Q: How can a nanobody grip a mostly helical surface where acidic and basic side chains mingle with greasy ones? That is the problem on this DUF2551 domain-containing protein from Archaeoglobales.

The target sequence is: MSVKDEGVKGEEVKESADVNPKVTKEIEVRLRKYLDRDKKKVRSALLRILLSGKKYTTDEIYEELKASGVDIKMRGVSAMVGLISARLGIVKMELGNKNRYYLKKEYYDLVRRILEEYMIKAEKNED

The starting nanobody, numbered sequentially along its chain, is: QVQLQESGGGLVQPGGSLRLSCAASGTISTLGLMGWYRQAPGKERELVASIASDGSTRYAESVEGRFTISRDNVKNTLYLQMNSLKPEDTAMYYCRDRIFDSWGQGTQVTVSS

Co-folded model of the target and the binder:
Amino acid sequence: MSVKDEGVKGEEVKESADVNPKVTKEIEVRLRKYLDRDKKKVRSALLRILLSGKKYTTDEIYEELKASGVDIKMRGVSAMVGLISARLGIVKMELGNKNRYYLKKEYYDLVRRILEEYMIKAEKNED
Amino acid sequence: QVQLQESGGGLVQPGGSLRLSCAASGTISTLGLMGWYRQAPGKERELVASIASDGSTRYAESVEGRFTISRDNVKNTLYLQMNSLKPEDTAMYYCRDRIFDSWGQGTQVTVSS
Repeated sequence: MSVKDEGVKGEEVKESADVNPKVTKEIEVRLRKYLDRDKKKVRSALLRILLSGKKYTTDEIYEELKASGVDIKMRGVSAMVGLISARLGIVKMELGNKNRYYLKKEYYDLVRRILEEYMIKAEKNED
Repeated sequence: QVQLQESGGGLVQPGGSLRLSCAASGTISTLGLMGWYRQAPGKERELVASIASDGSTRYAESVEGRFTISRDNVKNTLYLQMNSLKPEDTAMYYCRDRIFDSWGQGTQVTVSS
């Protein structure tokens, strides 16, 4: 005899936490803090790259950042990607010859919305 | 990568109406900060209307009250309803995704009797 609160067919094992509004709100708070400290608009550029939905190695992220005019060193990219994976909870890593990083699907709309706010804010500050 | 395709332009008489559409593909999320721009011959491209993720809109003073920007996030399509068209609205109209700075190829609107 068990109640439905039990190992309810892996619903609890899975994605149920991914739709939790409290978890999403906590991630929103972290995202805003991350972008509040965005030196040289590097963090916003990284998020824009990840919003493409593609999986990237750190080398590929470095080239994309350079192409967009961001002045950053490869060592900085590796550290930044590592921190965003560990602290924000919005990025997955796929193992391979070189690890690949990509944005979790459930956070695409949230990341786009927050990034818009900061891009608009940055444009006004340049006036 | 976001790819944008405009449609709905054409020739219309003064006072007429047109509805422009901009279909977005390649996106993994709903449309965010989007805009319509126009460029008349010999002039610089100018903002006509924009719409943010929260639905708030902005319009150029020259079109306010006559044009309405909207979007359908299910179809990932941006619209520009243009009413009371004037000859000075004649231009190539472009759709833009402002996050990715992506532009469509444009659709021509010509207002002439």

A: Burying a charge costs it its water, so a binder generally has to supply polar partners while covering the nonpolar patches. None of these binders has been made or assayed; structures and binding effects alike are predictions.

Q: What does the replacement L33K do in the binder's CDR1?

A: L33 lies against target E116 and I120, and its backbone hydrogen-bonds to E116. The mutant comes out behind in the prediction, with no reliable pose. Lysine might pair with glutamate, but probably covers I120 less well than leucine.

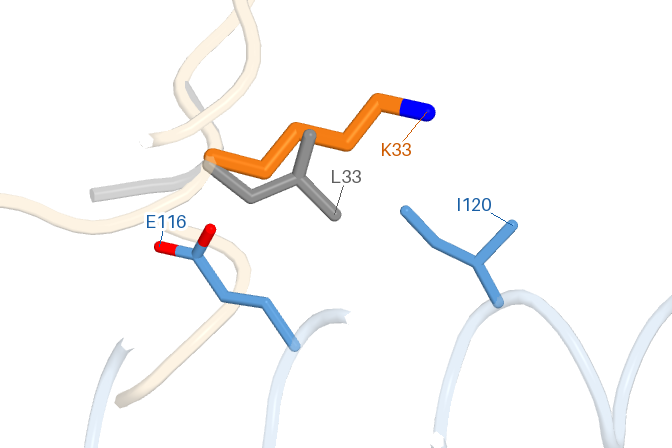
L33K overlaid on the earlier pose near E116 and I120, with the old side chain gray, the new one orange and target residues blue. Dashes in these pictures mark polar contacts in a single prediction; only those that persist from model to model count as bonds in the text.

Q: And L33S?

A: This removes the same leucine from target E116 and I120. Computed binding goes down, and the placement is uncertain. With both a long and a short polar residue disfavored, the position seems to want nonpolar bulk.

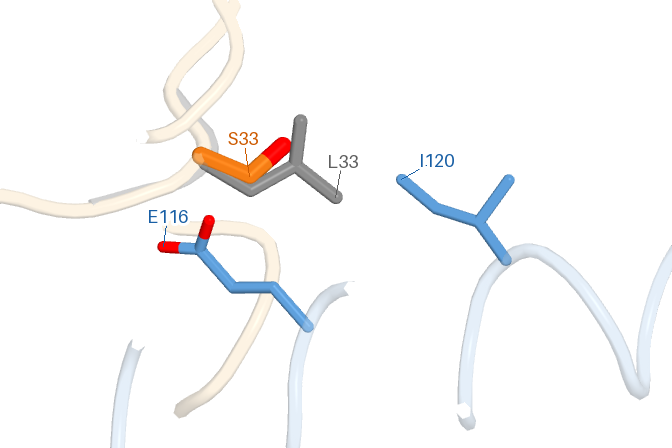
L33S overlaid on the earlier pose beside target E116 and I120.

Q: What about F100K, in CDR3?

A: Binder F100 rests on target L51. The mutant is expected to be a weaker binder and has no dependable pose. A charged amine is plausibly a poor neighbor for that leucine.

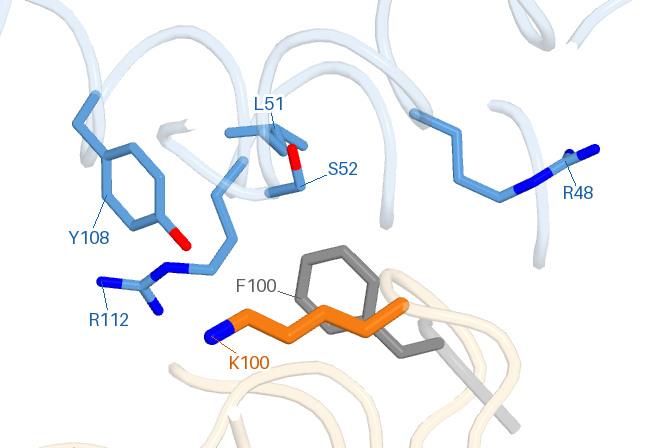
F100K with target R48, L51, S52, Y108 and R112.

Q: How does S53M, in CDR2, fare together with F100P?

A: Binder S53 hydrogen-bonds to target E116 through side chain and backbone, while F100 covers target L51. The pair is a predicted loss, with no settled pose. Methionine lacks the hydroxyl and proline constrains the loop, so either could be responsible.

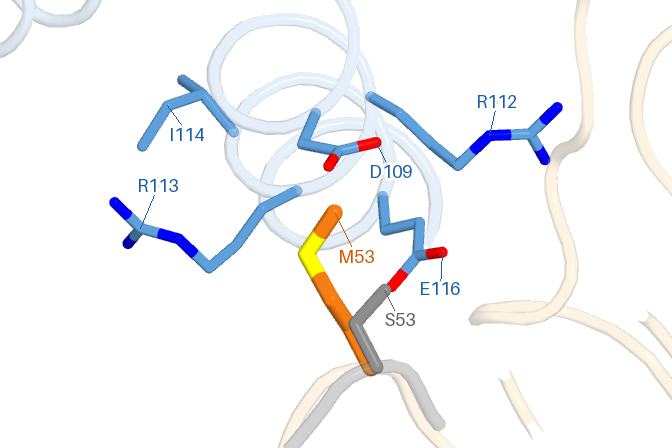
S53M overlaid on the earlier pose near target R112, R113 and E116.

Q: What happens with S29G and D97N?

A: Binder S29 hydrogen-bonds to target R112, and D97 has no consistent contact. Computed binding is essentially unchanged, so the starting nanobody stays the best design so far. Neither new residue holds on to the target, suggesting that the serine's bond is dispensable.

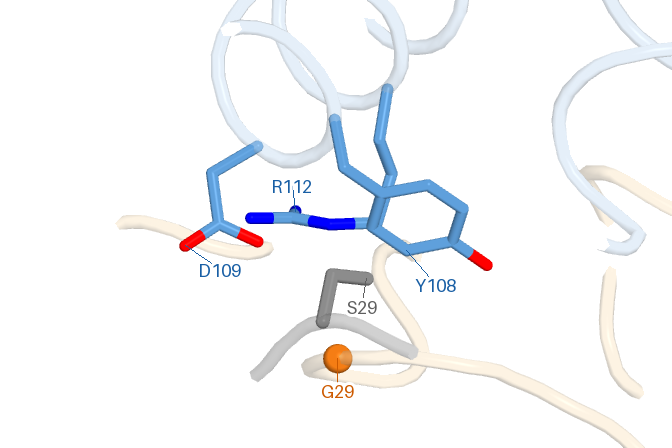
S29G near target Y108, D109 and R112.

Q: And T30R with G32Y, both in CDR1?

A: The backbone of binder T30 bonds to target R112, while G32 only grazes R112 and E116. This mutant comes out ahead in the prediction and becomes the best design so far. The pose shifts, and R30 keeps the backbone bond while adding a salt bridge to target D109. Y32 bonds to the D109 backbone and lies against target R112, R113 and E116. Their long side chains probably give the ring a surface to rest on, though the two replacements' shares cannot be separated here.

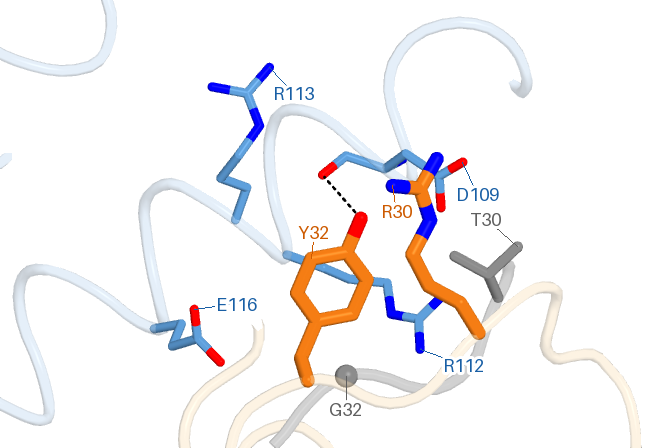
G32Y and T30R with target D109, R112, R113 and E116.

Q: Building on that, what do I28V and Y32S do?

A: Binder I28 only brushes target R112, while Y32 has the bond and packing just described. The predicted loss is large, and no convincing pose emerges. Serine's hydroxyl sits on too short a stalk to mimic tyrosine, a likely cause, although the valine may contribute.

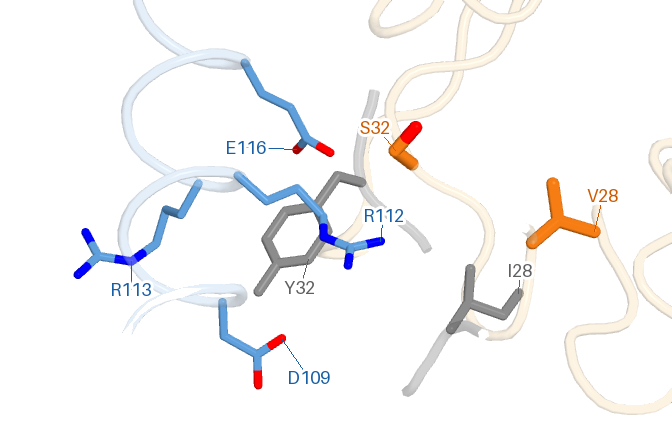
Y32S and I28V near target D109, R112, R113 and E116.

Q: What about I99V with F100L?

A: Binder I99 nestles against target R112, L115 and E116, and F100 now touches L51 and R112. The calculation favors the pair, making this the best design so far. V99 keeps those neighbors and gains a backbone bond to target R48, while L100 stays on L51. Binder R30 loses its salt bridge, however. Smaller nonpolar side chains may let CDR3 settle more snugly.

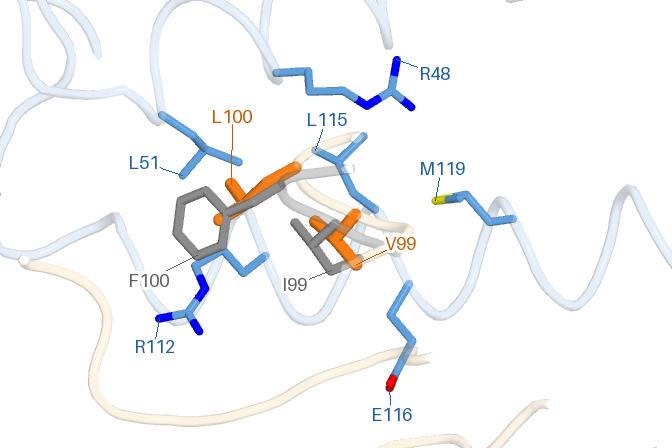
I99V and F100L among target R48, L51, R112, L115, E116 and M119.

Q: How do Y32F and L100Y compare with that?

A: Binder Y32 anchors to the backbone of target D109, and L100 touches target L51. Computed binding goes down sharply. F32 keeps the ring's packing but loses the hydrogen bond, Y100 contacts target L51 and R112, and binder Q1 leaves target S52. The missing hydroxyl at 32, the added bulk at 100, or both may be to blame.

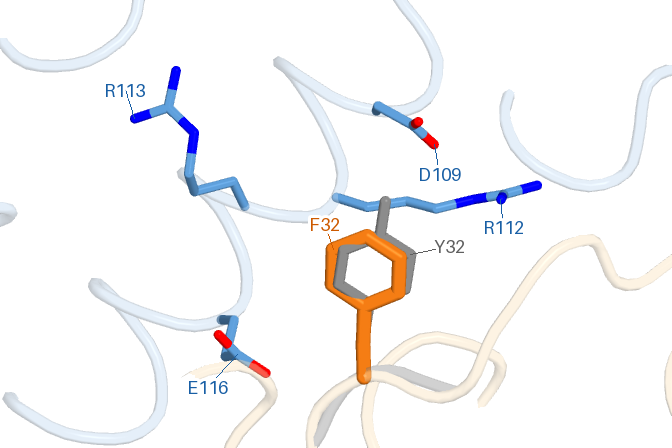
Y32F near target D109, R112, R113 and E116, with the old binder overlaid on the new pose.

Q: And S53K with R98L?

A: Binder S53 bonds to target E116, and R98 forms a salt bridge with target E123. The mutant is expected to be a much weaker binder, and its position is unresolved. Leucine cannot pair with a carboxylate, and lysine may be too long to stand in for serine.

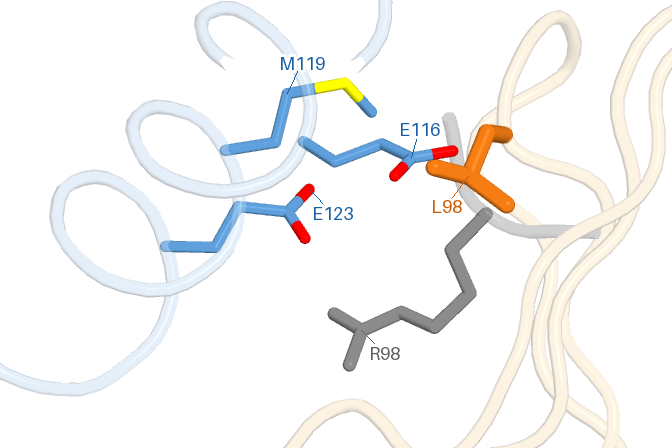
R98L near target E116, M119 and E123.

Q: What comes of L31S with L100N?

A: Binder L31 skims target R112, and L100 leans on target L51. The pair falls far behind in the prediction, without a trustworthy pose. Asparagine is about leucine's size but polar, which probably suits L51 poorly. L31 might also help shape its loop.

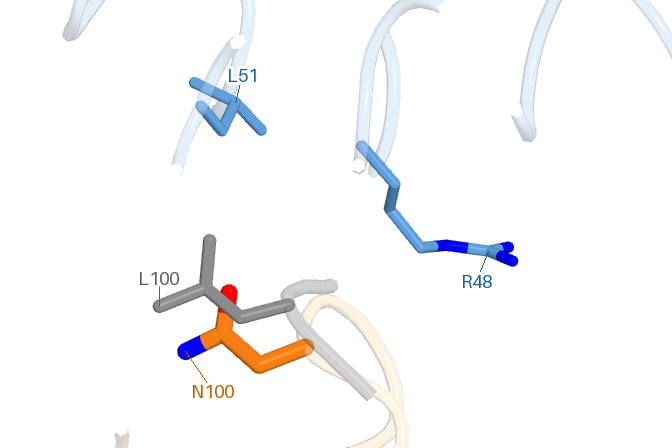
L100N beside target R48 and L51.

Q: What about Y32A with D101Q?

A: Binder Y32 spans target D109, R112, R113 and E116, whereas D101 hardly reaches target R48. The calculation strongly disfavors this mutant. A32 retains only glancing contact, and Q101 settles against R48. Binder Q1 trades its packing on target S52 for a backbone bond, and D97 pairs with target R112, but L33 loses target M119 and V99 loses its R48 bond. The new contacts apparently cannot offset the missing ring and the other losses.

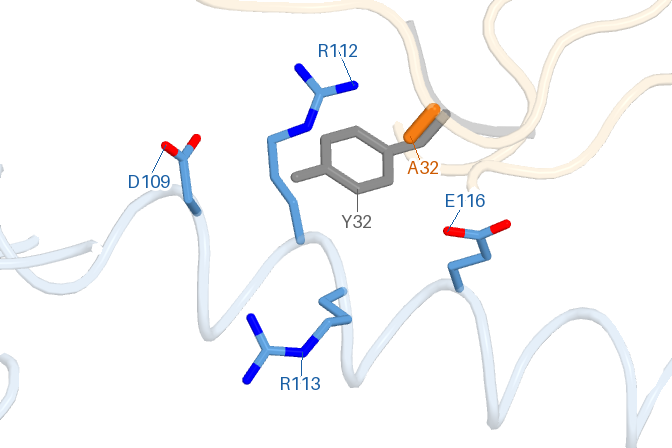
Y32A with target D109, R112, R113 and E116.

Q: What does I28Q do alone?

A: Binder I28 makes only marginal contact with target R112. The replacement is a predicted gain and is carried forward into the best design so far. Q28 hydrogen-bonds to the backbone of target L51, lies along Y108 and R112, and bonds to R112 through its own backbone. Binder R30 regains its salt bridge with target D109, and D97 forms one with R112. Glutamine's reach and amide tip probably secure the loop in a way isoleucine cannot.

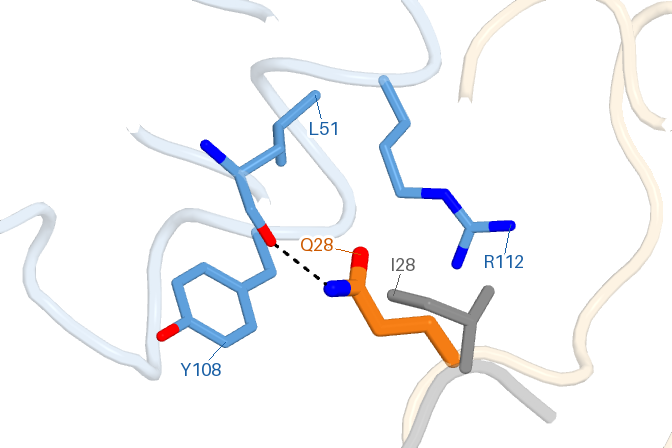
I28Q with target L51, Y108 and R112.

Q: From there, what about R30H with L100F?

A: Binder R30 pairs with target D109 and bonds to R112 through its backbone, while L100 touches target L51 and R112. Computed binding drops steeply, and the pose is in doubt. Histidine may forfeit the salt bridge, or phenylalanine may no longer fit; this mutant alone cannot distinguish them.

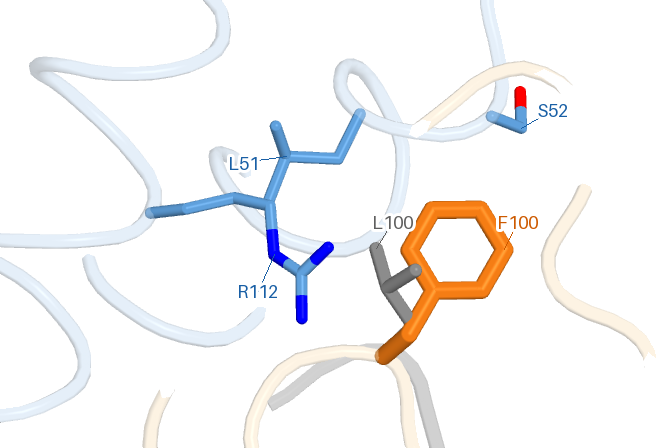
L100F beside target L51, S52 and R112.

Q: And A52L with D101E?

A: Binder A52 sits at the fringe of target E116 and I120, and D101 at the fringe of R48. The predicted loss is large, with no clear docking arrangement. Both side chains grow, so crowding is possible, but such faint contacts explain little.

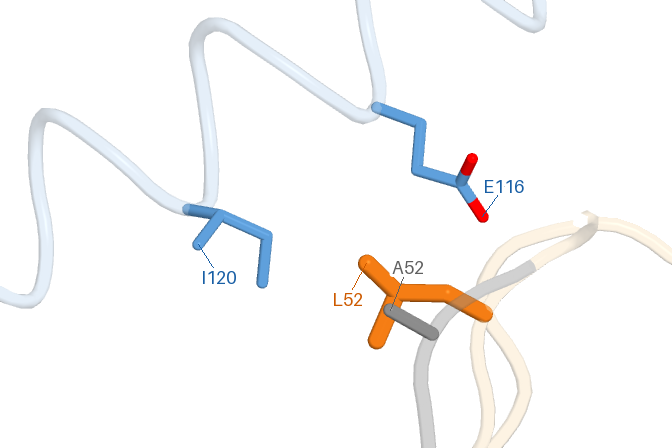
A52L near target E116 and I120.

Q: How does R30Y fare with S53P?

A: Binder R30 bridges to target D109, and S53 bonds to target E116. The mutant comes out far behind in the prediction and cannot be placed reliably. Proline has neither a hydroxyl nor a backbone NH to offer E116, and tyrosine lacks arginine's charge. Either change could matter.

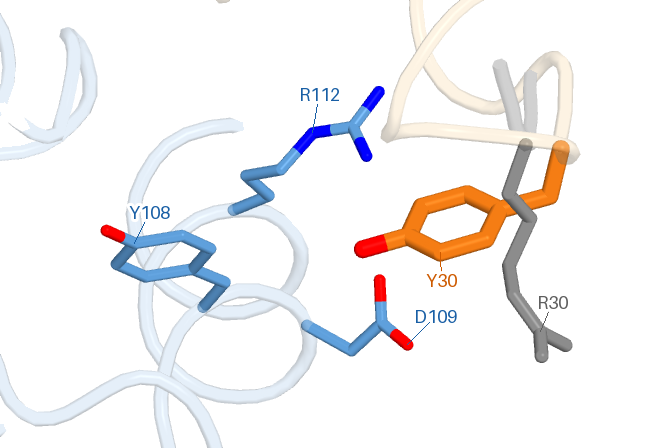
R30Y overlaid on the earlier pose near target Y108, D109 and R112.

Q: What about Y32G by itself?

A: Binder Y32 now bonds to both the side chain and backbone of target D109, and lies against D109, R112, R113 and E116. Restoring glycine is heavily disfavored by the calculation. G32 scarcely meets the target, and binder Q28 loses its packing against R112. This single replacement shows the tyrosine's importance, probably as both an anchor and a support for its loop.

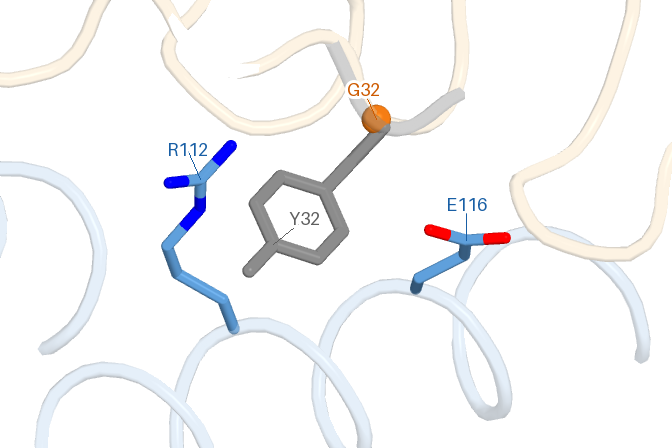
Y32G near target R112 and E116, with the old binder overlaid on the new pose.

Q: And R30H by itself?

A: Binder R30 has its salt bridge to target D109 and its backbone bond to R112. Computed binding holds about level, and the best design so far keeps arginine. H30 preserves only the backbone bond, so the salt bridge appears to add little. The earlier loss from R30H with L100F therefore points to the phenylalanine, alone or in that combination.

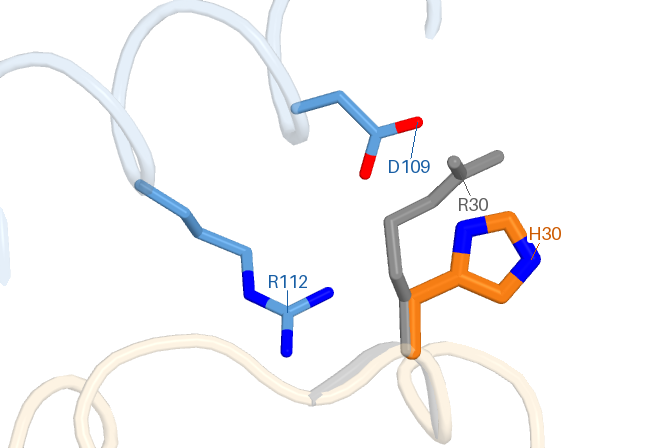
R30H with target D109 and R112.

Q: What do Y32I and A52V do?

A: Binder Y32 holds target D109 and covers R112, R113 and E116, while A52 lightly touches E116 and I120. The mutant is expected to bind far more weakly, and no pose stands out. Isoleucine offers neither ring nor hydroxyl, consistent with the other losses at 32, though the valine's part is unknown.

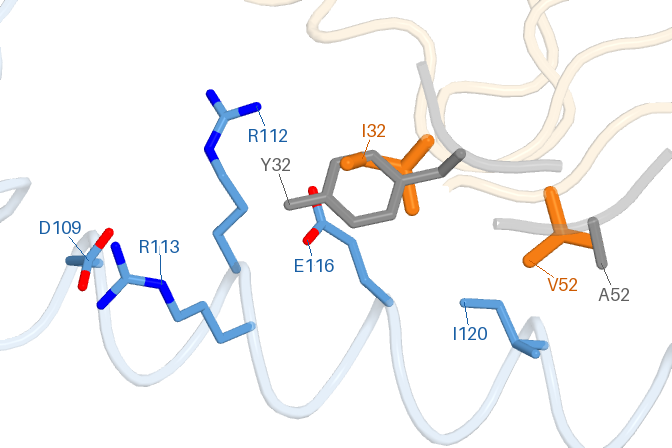
Y32I and A52V near target D109, R112, R113, E116 and I120.

Q: Which design is best overall?

A: The one carrying I28Q, T30R, G32Y, I99V and F100L. It comes out far ahead of the start in the prediction, with moderate confidence in its modelled interface.

Its sequence is: QVQLQESGGGLVQPGGSLRLSCAASGTQSRLYLMGWYRQAPGKERELVASIASDGSTRYAESVEGRFTISRDNVKNTLYLQMNSLKPEDTAMYYCRDRVLDSWGQGTQVTVSS

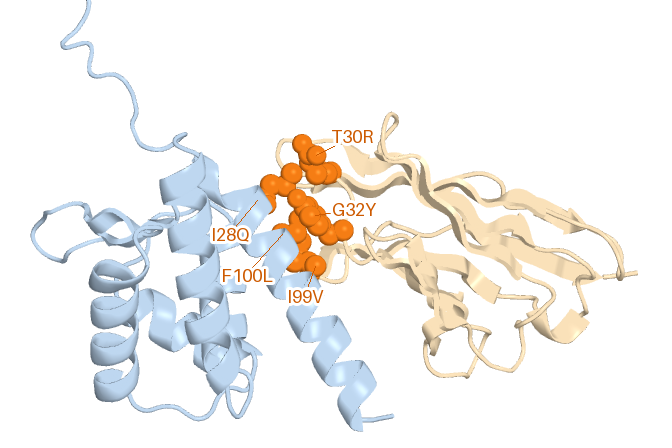
The final complex, with the target pale blue, the binder pale orange and side chains that differ from the start as orange spheres.

Q: So what does this target want from a binder?

A: The predictions favor tyrosine at binder position 32, lying across target R112, R113 and E116 and hydrogen-bonding to D109. They also favor glutamine at 28, reaching the backbone of target L51. Leucine suits 33, against target E116 and M119, and the modest nonpolar pair V99 and L100 suits the patch around target L51 and L115.

The favored design retains binder S53 for target E116 and R98 for target E123, although these change only in paired replacements. Position 30 is more forgiving, accepting histidine as well as arginine.

The calculation argues against giving up tyrosine at 32 or putting polar residues at 33 or 100. With less certainty, it also disfavors an aromatic ring at 100 in the improved designs and anything larger than alanine at binder 52. Despite the site's many charges, close packing and well-placed hydrogen bonds seem to matter more to predicted binding than an added salt bridge.